# Designing a minibinder against a DUF3105 domain

The starting design is an 86-residue minibinder that lays its first strand alongside a strand of the target, a DUF3105 domain-containing protein from Planctomycetota.

Target sequence: MRRWMLFLALASNVPACTAEEEAGPYVDPDIETFPAEASRQVPVGTPTVYNTDPPTSGMQYPVPQAGGFYTNNIAAGFLVHSLERGGVVVYYDANYVAPADLDRLRDLAAEHPGDSAQVVVVPRSDATFPIILTAWTHRLRLTLYDPGRVEGFLALFLGQGPEHS

Starting binder: MSRLEIFAEALADAFARSDPDTYYIVEVLADEDDPSDYTEIIVRGGKFYDSDGNELYLDDLKEIFKEFGPEGLEYYEEFLERLERR

Modelled complex:
Amino acid sequence: MRRWMLFLALASNVPACTAEEEAGPYVDPDIETFPAEASRQVPVGTPTVYNTDPPTSGMQYPVPQAGGFYTNNIAAGFLVHSLERGGVVVYYDANYVAPADLDRLRDLAAEHPGDSAQVVVVPRSDATFPIILTAWTHRLRLTLYDPGRVEGFLALFLGQGPEHS
Amino acid sequence: MSRLEIFAEALADAFARSDPDTYYIVEVLADEDDPSDYTEIIVRGGKFYDSDGNELYLDDLKEIFKEFGPEGLEYYEEFLERLERR
């Protein structure tokens, strides 16, 4: 029973710093929530229209984008289908994200492959918010990569899309 | 209805619905077999922007339509007609 028992907890038998630091997932106060746009599957190549940037719901192509780390742009129709399947899309601006953080994003995508509850990492230019996460009807914009905030977003939304098929 | 006709209609409708606080993203694939080969236009406050936030004027939009091939100019003219009805 060492000096760290003096964490100002007066003679408490219960350690003050046990696993109770977080009773449930942290809800990042910067998470934005939007009304769902009409979910409609359209043929690949059909023009799509969305009310959020990046898109968070709405029109989609019949095939979702598979989980992975991409260096090419991906049309929103594929990405919105991934969101509907409970996927999360992570947008990165390679000009403003450190190489070590890009490696973390590669690892994150590799941990969540497939066509549902996947992580899809795609490039997007945004000097103000070099990291943006989306889930069905949700967006989190970050000024830098923050592993705790990214993991918190995934804990809330990965696997939680409407899953209509 | 062709992809370019749908695109012209969607772009004009987005313009008519937009205001300073409401915007639309209109996307169209340049190549249906390449998910990465698309054009994205942001419509907000009666203005058009590219994905980098640069304002697009009618001459820029005309060039975008022309990139889809010789029919592109006809659909640009249709877009202009729809835009003027607003």

The binder's Ile25 and Glu27 form backbone hydrogen bonds with the target's Tyr50 and Thr48. Its first helix rests Arg3, Ile6 and Phe7 against target Gly45 and Pro47, while its Pro35 and Tyr38 meet the target stretch from Asn73 to Phe78.

All structures and outcomes here come from computation, not from experiment. Each mutant is compared with the template, the best design up to that point.

## 1. L29W

Modeling suggests that the binder loses affinity with L29W. Leu29, on the first strand, fits against target Val44, Gly45 and Tyr61, whereas the tryptophan mutant cannot be placed reliably. The indole may be too bulky for this space.

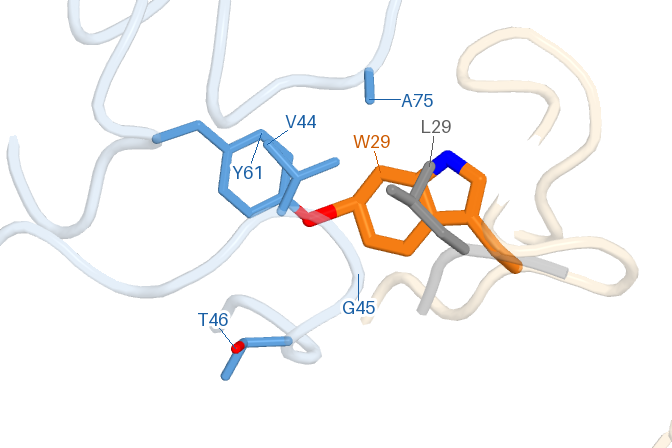
L29W near target Val44, Gly45 and Tyr61, with the old side chain gray, the new one orange and the target's residues blue. Dashes in these pictures mark polar contacts in a single prediction; only those that persist from model to model count as bonds in the text.

## 2. P35V

What P35V produces is weaker predicted binding. Pro35, in a binder loop, touches target Phe78 and shares a backbone hydrogen bond with Ala75. With valine the binding mode becomes uncertain, possibly because a branched side chain suits this loop poorly.

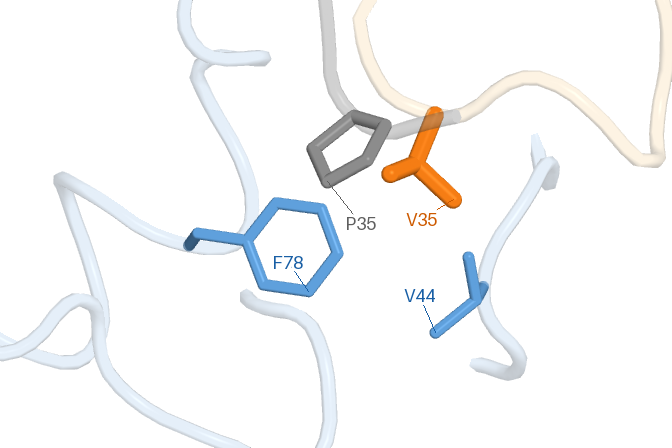
P35V with target Val44 and Phe78.

## 3. Y24F

If Y24F is introduced, binding is expected to stay about the same. Tyr24, on the first strand, lies against target Val49 and Asn51; phenylalanine keeps only Val49. The hydroxyl appears to contribute little, and the template keeps tyrosine.

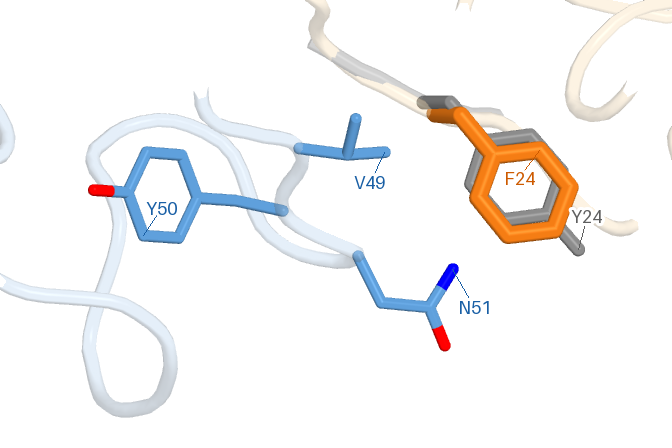
Y24F beside target Val49, Tyr50 and Asn51.

## 4. Y38F

Y38F on the target: a predicted improvement. Both rings reach from the second strand to target Asn73, Ile74 and Ala75. Nearby, binder Pro35 gains contact with Ile74, while Leu29 loses Val44. Removing the hydroxyl may spare the cost of burying a polar group without a partner. Phe38 joins the template.

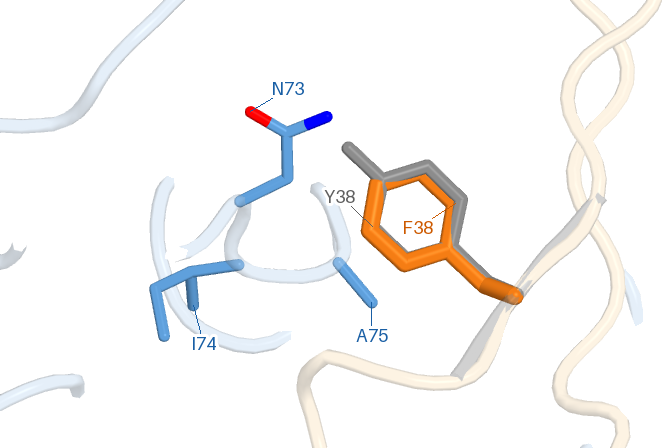
Y38F beside target Asn73, Ile74 and Ala75.

## 5. I25F

Modeling suggests that the binder roughly retains its affinity with I25F. Like isoleucine, phenylalanine bonds to the backbone of target Tyr50 and touches Asp53, and it adds packing against Tyr50 and Pro55. Binder Ile42 also reaches Asp53, but Pro35 loses Ile74 and its hydrogen bond to Ala75. Gains and losses may cancel; Ile25 stays.

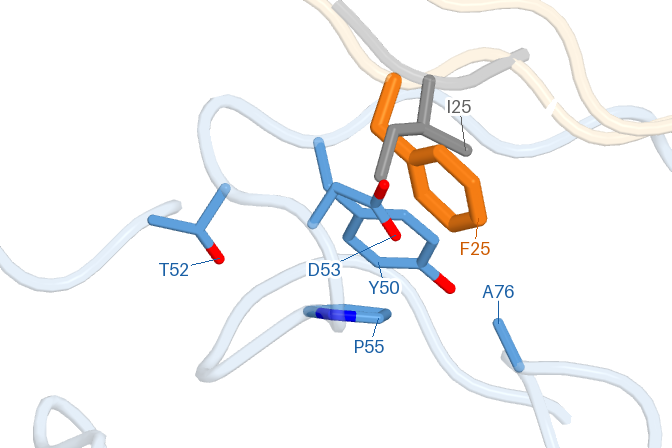
I25F among target Tyr50, Asp53 and Pro55.

## 6. E27K

What E27K produces is much weaker predicted binding. Glu27 pairs with target Thr48 through its backbone, and also touches Ala76 and hydrogen-bonds to that residue's backbone. The lysine mutant has no dependable placement. A carboxylate can accept a hydrogen bond from a backbone NH and lysine's ammonium group cannot, which plausibly explains the loss.

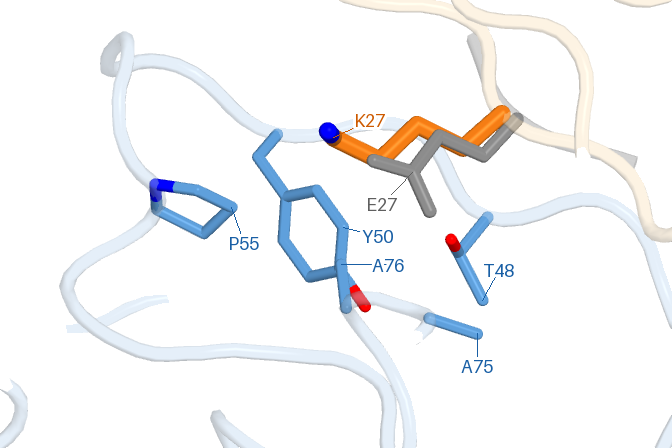
E27K near target Thr48, Ala75 and Ala76.

## 7. I25T

With I25T, the expected verdict is impairment. Isoleucine pairs with target Tyr50 and rests against Asp53, but the threonine complex is too uncertain to read. Since phenylalanine is tolerated, the position seems to need more nonpolar bulk than threonine offers.

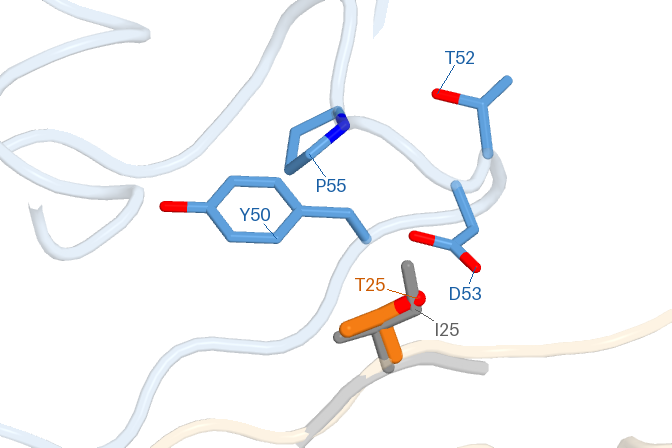
I25T among target Tyr50, Asp53 and Pro55.

## 8. P35R

P35R on the target: a large predicted improvement. Arginine preserves proline's contacts with target Ile74 and Phe78 and the backbone bond to Ala75, then adds hydrogen bonds to Gln65 and the backbone of Pro64. Binder Leu29 also gains Ala75. Arginine's long stem apparently supplies the packing while its tip reaches polar partners, something valine cannot do. Arg35 is carried forward.

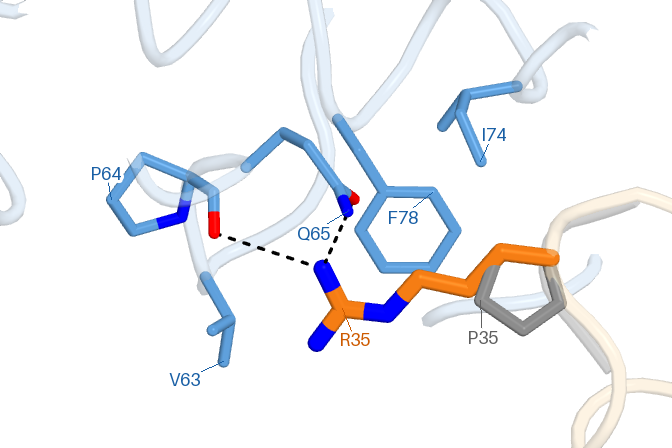
P35R with target Pro64, Gln65, Ile74 and Phe78.

## 9. L29P

Modeling suggests that the binder loses much of its affinity with L29P. Proline keeps leucine's contacts with target Gly45 and Tyr61 but misses Ala75, and binder Tyr23 loses a backbone hydrogen bond to Asn51. Rigid and lacking a backbone NH, proline may distort the pairing strand. With the tryptophan result, this points to a need for a medium-sized side chain that suits a strand.

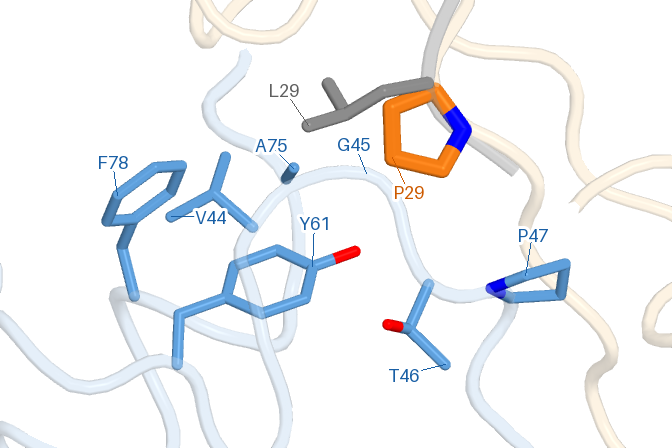
L29P near target Gly45, Tyr61 and Ala75.

## 10. R3K/L29P

What R3K/L29P produces is weaker predicted binding. The target's Ala75 contact with position 29 and its Asn51 bond with Tyr23 are again lost. In the first helix, Lys3 simply touches target Gly45, whose backbone Arg3 hydrogen-bonds in the template, and binder Asp52 gains a hydrogen bond to target Ser125. The drop is smaller than with L29P alone, so lysine may soften it, but the template is unchanged.

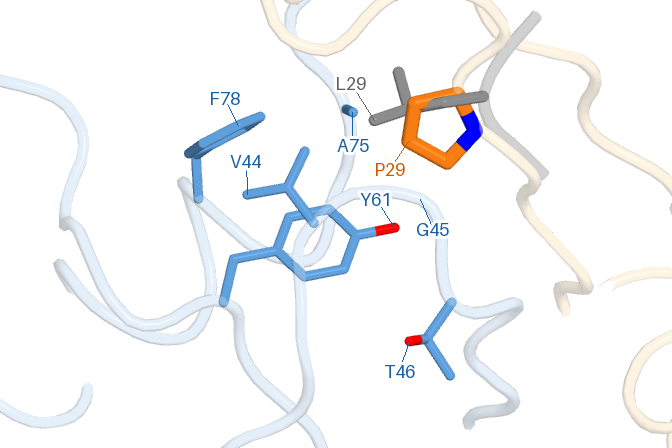
L29P in the double mutant, near target Gly45, Tyr61 and Ala75.

## 11. Y24F

If Y24F is introduced alongside Phe38 and Arg35, the forecast is essentially no change. The ring again keeps target Val49 and loses Asn51, while binder Glu27 picks up Ala75. The hydroxyl still looks dispensable, and the replacement is not kept.

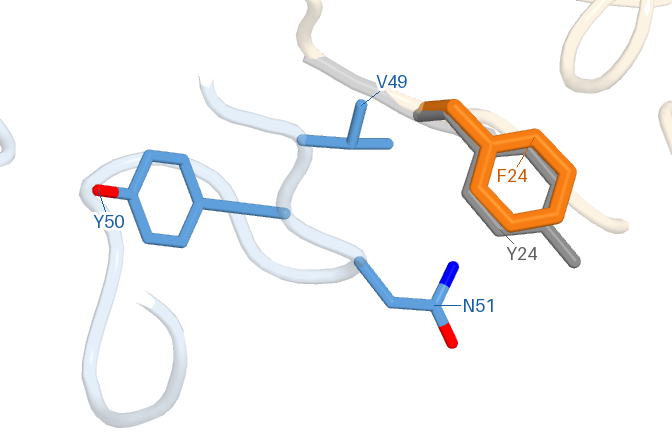
Y24F with target Val49, Tyr50 and Asn51.

## 12. I6H/R35M

I6H/R35M on the target: a large predicted impairment. In the template, Ile6 leans on target Pro47 and Arg35 bonds to Pro64 and Gln65; the mutant yields no trustworthy complex. Histidine is more polar than isoleucine, and methionine lacks arginine's hydrogen-bonding tip. Either replacement, or both, could be responsible.

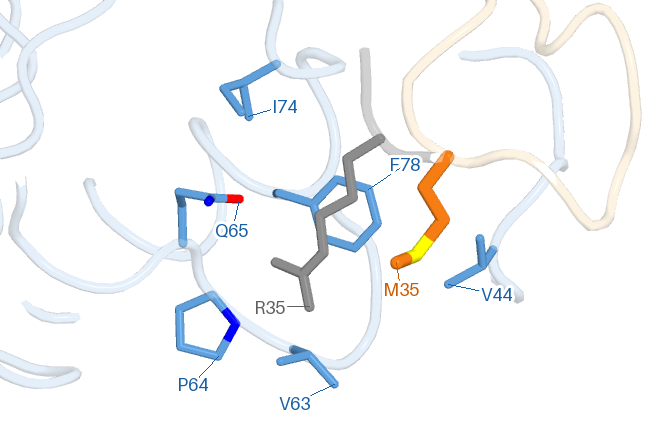
R35M in the double mutant, with target Pro64, Gln65, Ile74 and Phe78.

## 13. R3K/L80M

Modeling suggests that affinity holds roughly steady with R3K/L80M. Position 3 trades its hydrogen bond to target Gly45 for contact with Pro47, and binder Leu29 loses Tyr61 and Ala75. Position 80, in the third helix, has no consistent contact with the target in either form. The Gly45 bond appears inessential; neither replacement is adopted here.

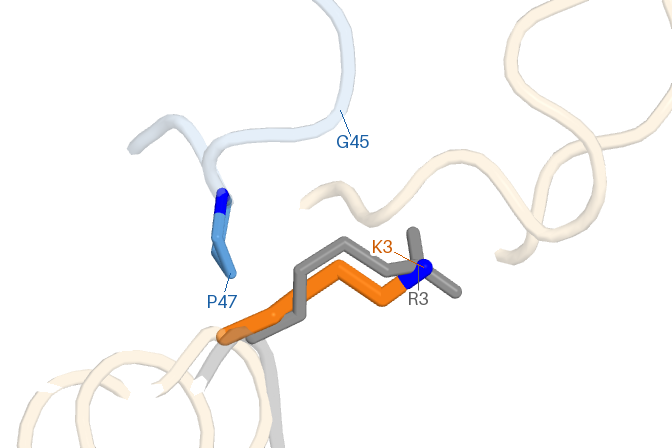
R3K in the double mutant, beside target Gly45 and Pro47.

## 14. R3K/Y23S

What R3K/Y23S produces is tighter predicted binding. Lys3 gives up the Gly45 hydrogen bond and lies against target Gly45 and Pro47. In the loop before the first strand, Ser23 exchanges tyrosine's contacts with target Asn51, Thr52 and Asp53 for a backbone-to-backbone hydrogen bond with Thr52. Binder Ile25 gains Pro54 and Pro55, Ser36 bonds to the backbone of Asn73, and Tyr24 loses Val49.

The smaller serine may let the strand pairing extend, but Y23S is never tested alone, so the credit belongs to the pair. Both enter the template.

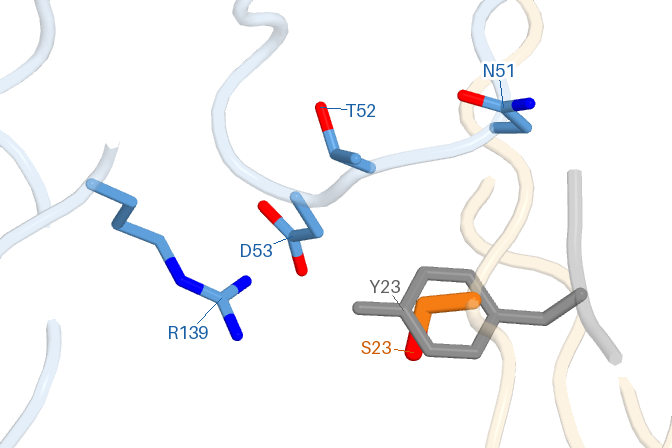
Y23S in the double mutant, beside target Asn51, Thr52 and Asp53.

## 15. I6N

If I6N is introduced, binding is predicted to suffer. Asparagine still touches target Pro47, so the contacts alone do not explain the drop. A polar amide is probably a poorer partner than isoleucine for the nonpolar proline ring.

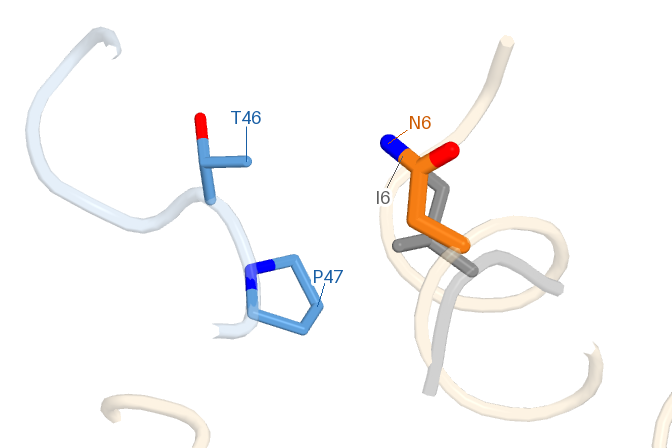
I6N beside target Thr46 and Pro47.

## 16. Y24F

Y24F on the target, now next to Ser23: a probable wash in the model. Tyrosine and phenylalanine both touch only target Asn51, again suggesting no role for the hydroxyl. The template stands.

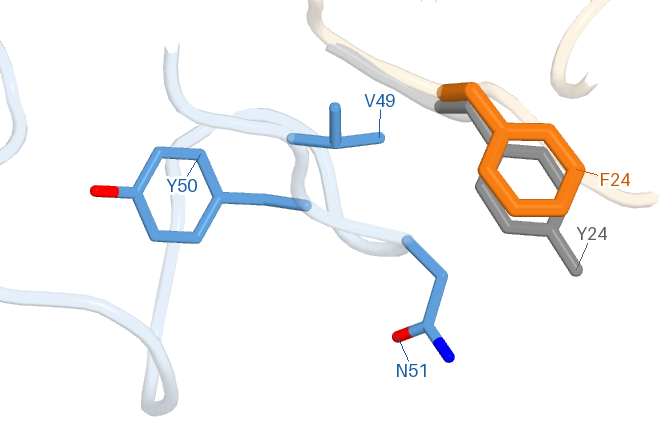
Y24F near target Val49, Tyr50 and Asn51.

## 17. Y24L

Modeling suggests that Y24L leaves affinity about where it is. Leucine keeps tyrosine's contact with target Asn51, and binder Arg17 gains a hydrogen bond to the same residue. Even the aromatic ring seems optional, and Tyr24 remains.

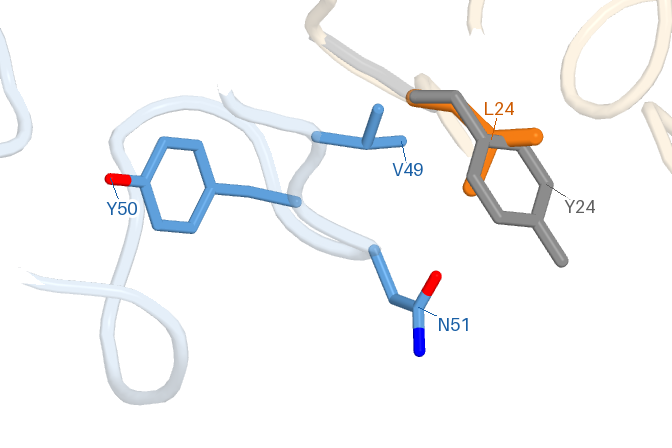
Y24L beside target Val49, Tyr50 and Asn51.

## The resulting design

The best design is mutant 14, which carries R3K/Y23S/P35R/Y38F relative to the start. It is predicted to bind far better than the starting design, and its interface is modeled with confidence.

Final binder: MSKLEIFAEALADAFARSDPDTSYIVEVLADEDDRSDFTEIIVRGGKFYDSDGNELYLDDLKEIFKEFGPEGLEYYEEFLERLERR

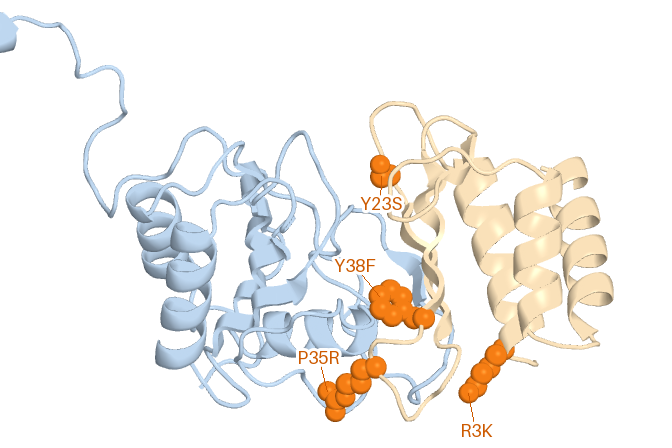
The whole final complex, with the target pale blue, the binder pale orange and the side chains that differ from the start as orange spheres.

## What this target wants

The predictions favor a binder whose backbone pairs with target Thr48, Tyr50 and Thr52, through positions 27, 25 and 23. Along that strand they favor glutamate at 27 to meet the Ala76 backbone, a sizable hydrophobic residue at 25, and leucine at 29 against Gly45, Tyr61 and Ala75. Serine at 23 is favored together with lysine at 3, while position 24 accepts tyrosine, phenylalanine or leucine.

Beside the strand, the largest predicted gain comes from arginine at 35, which covers target Ile74 and Phe78 and bonds to Pro64 and Gln65. Phenylalanine is preferred to tyrosine at 38, against Asn73 to Ala75, and nonpolar isoleucine at 6 suits Pro47.

The predictions argue against lysine at 27, proline or tryptophan at 29, valine at 35, and small polar residues such as threonine at 25 or asparagine at 6.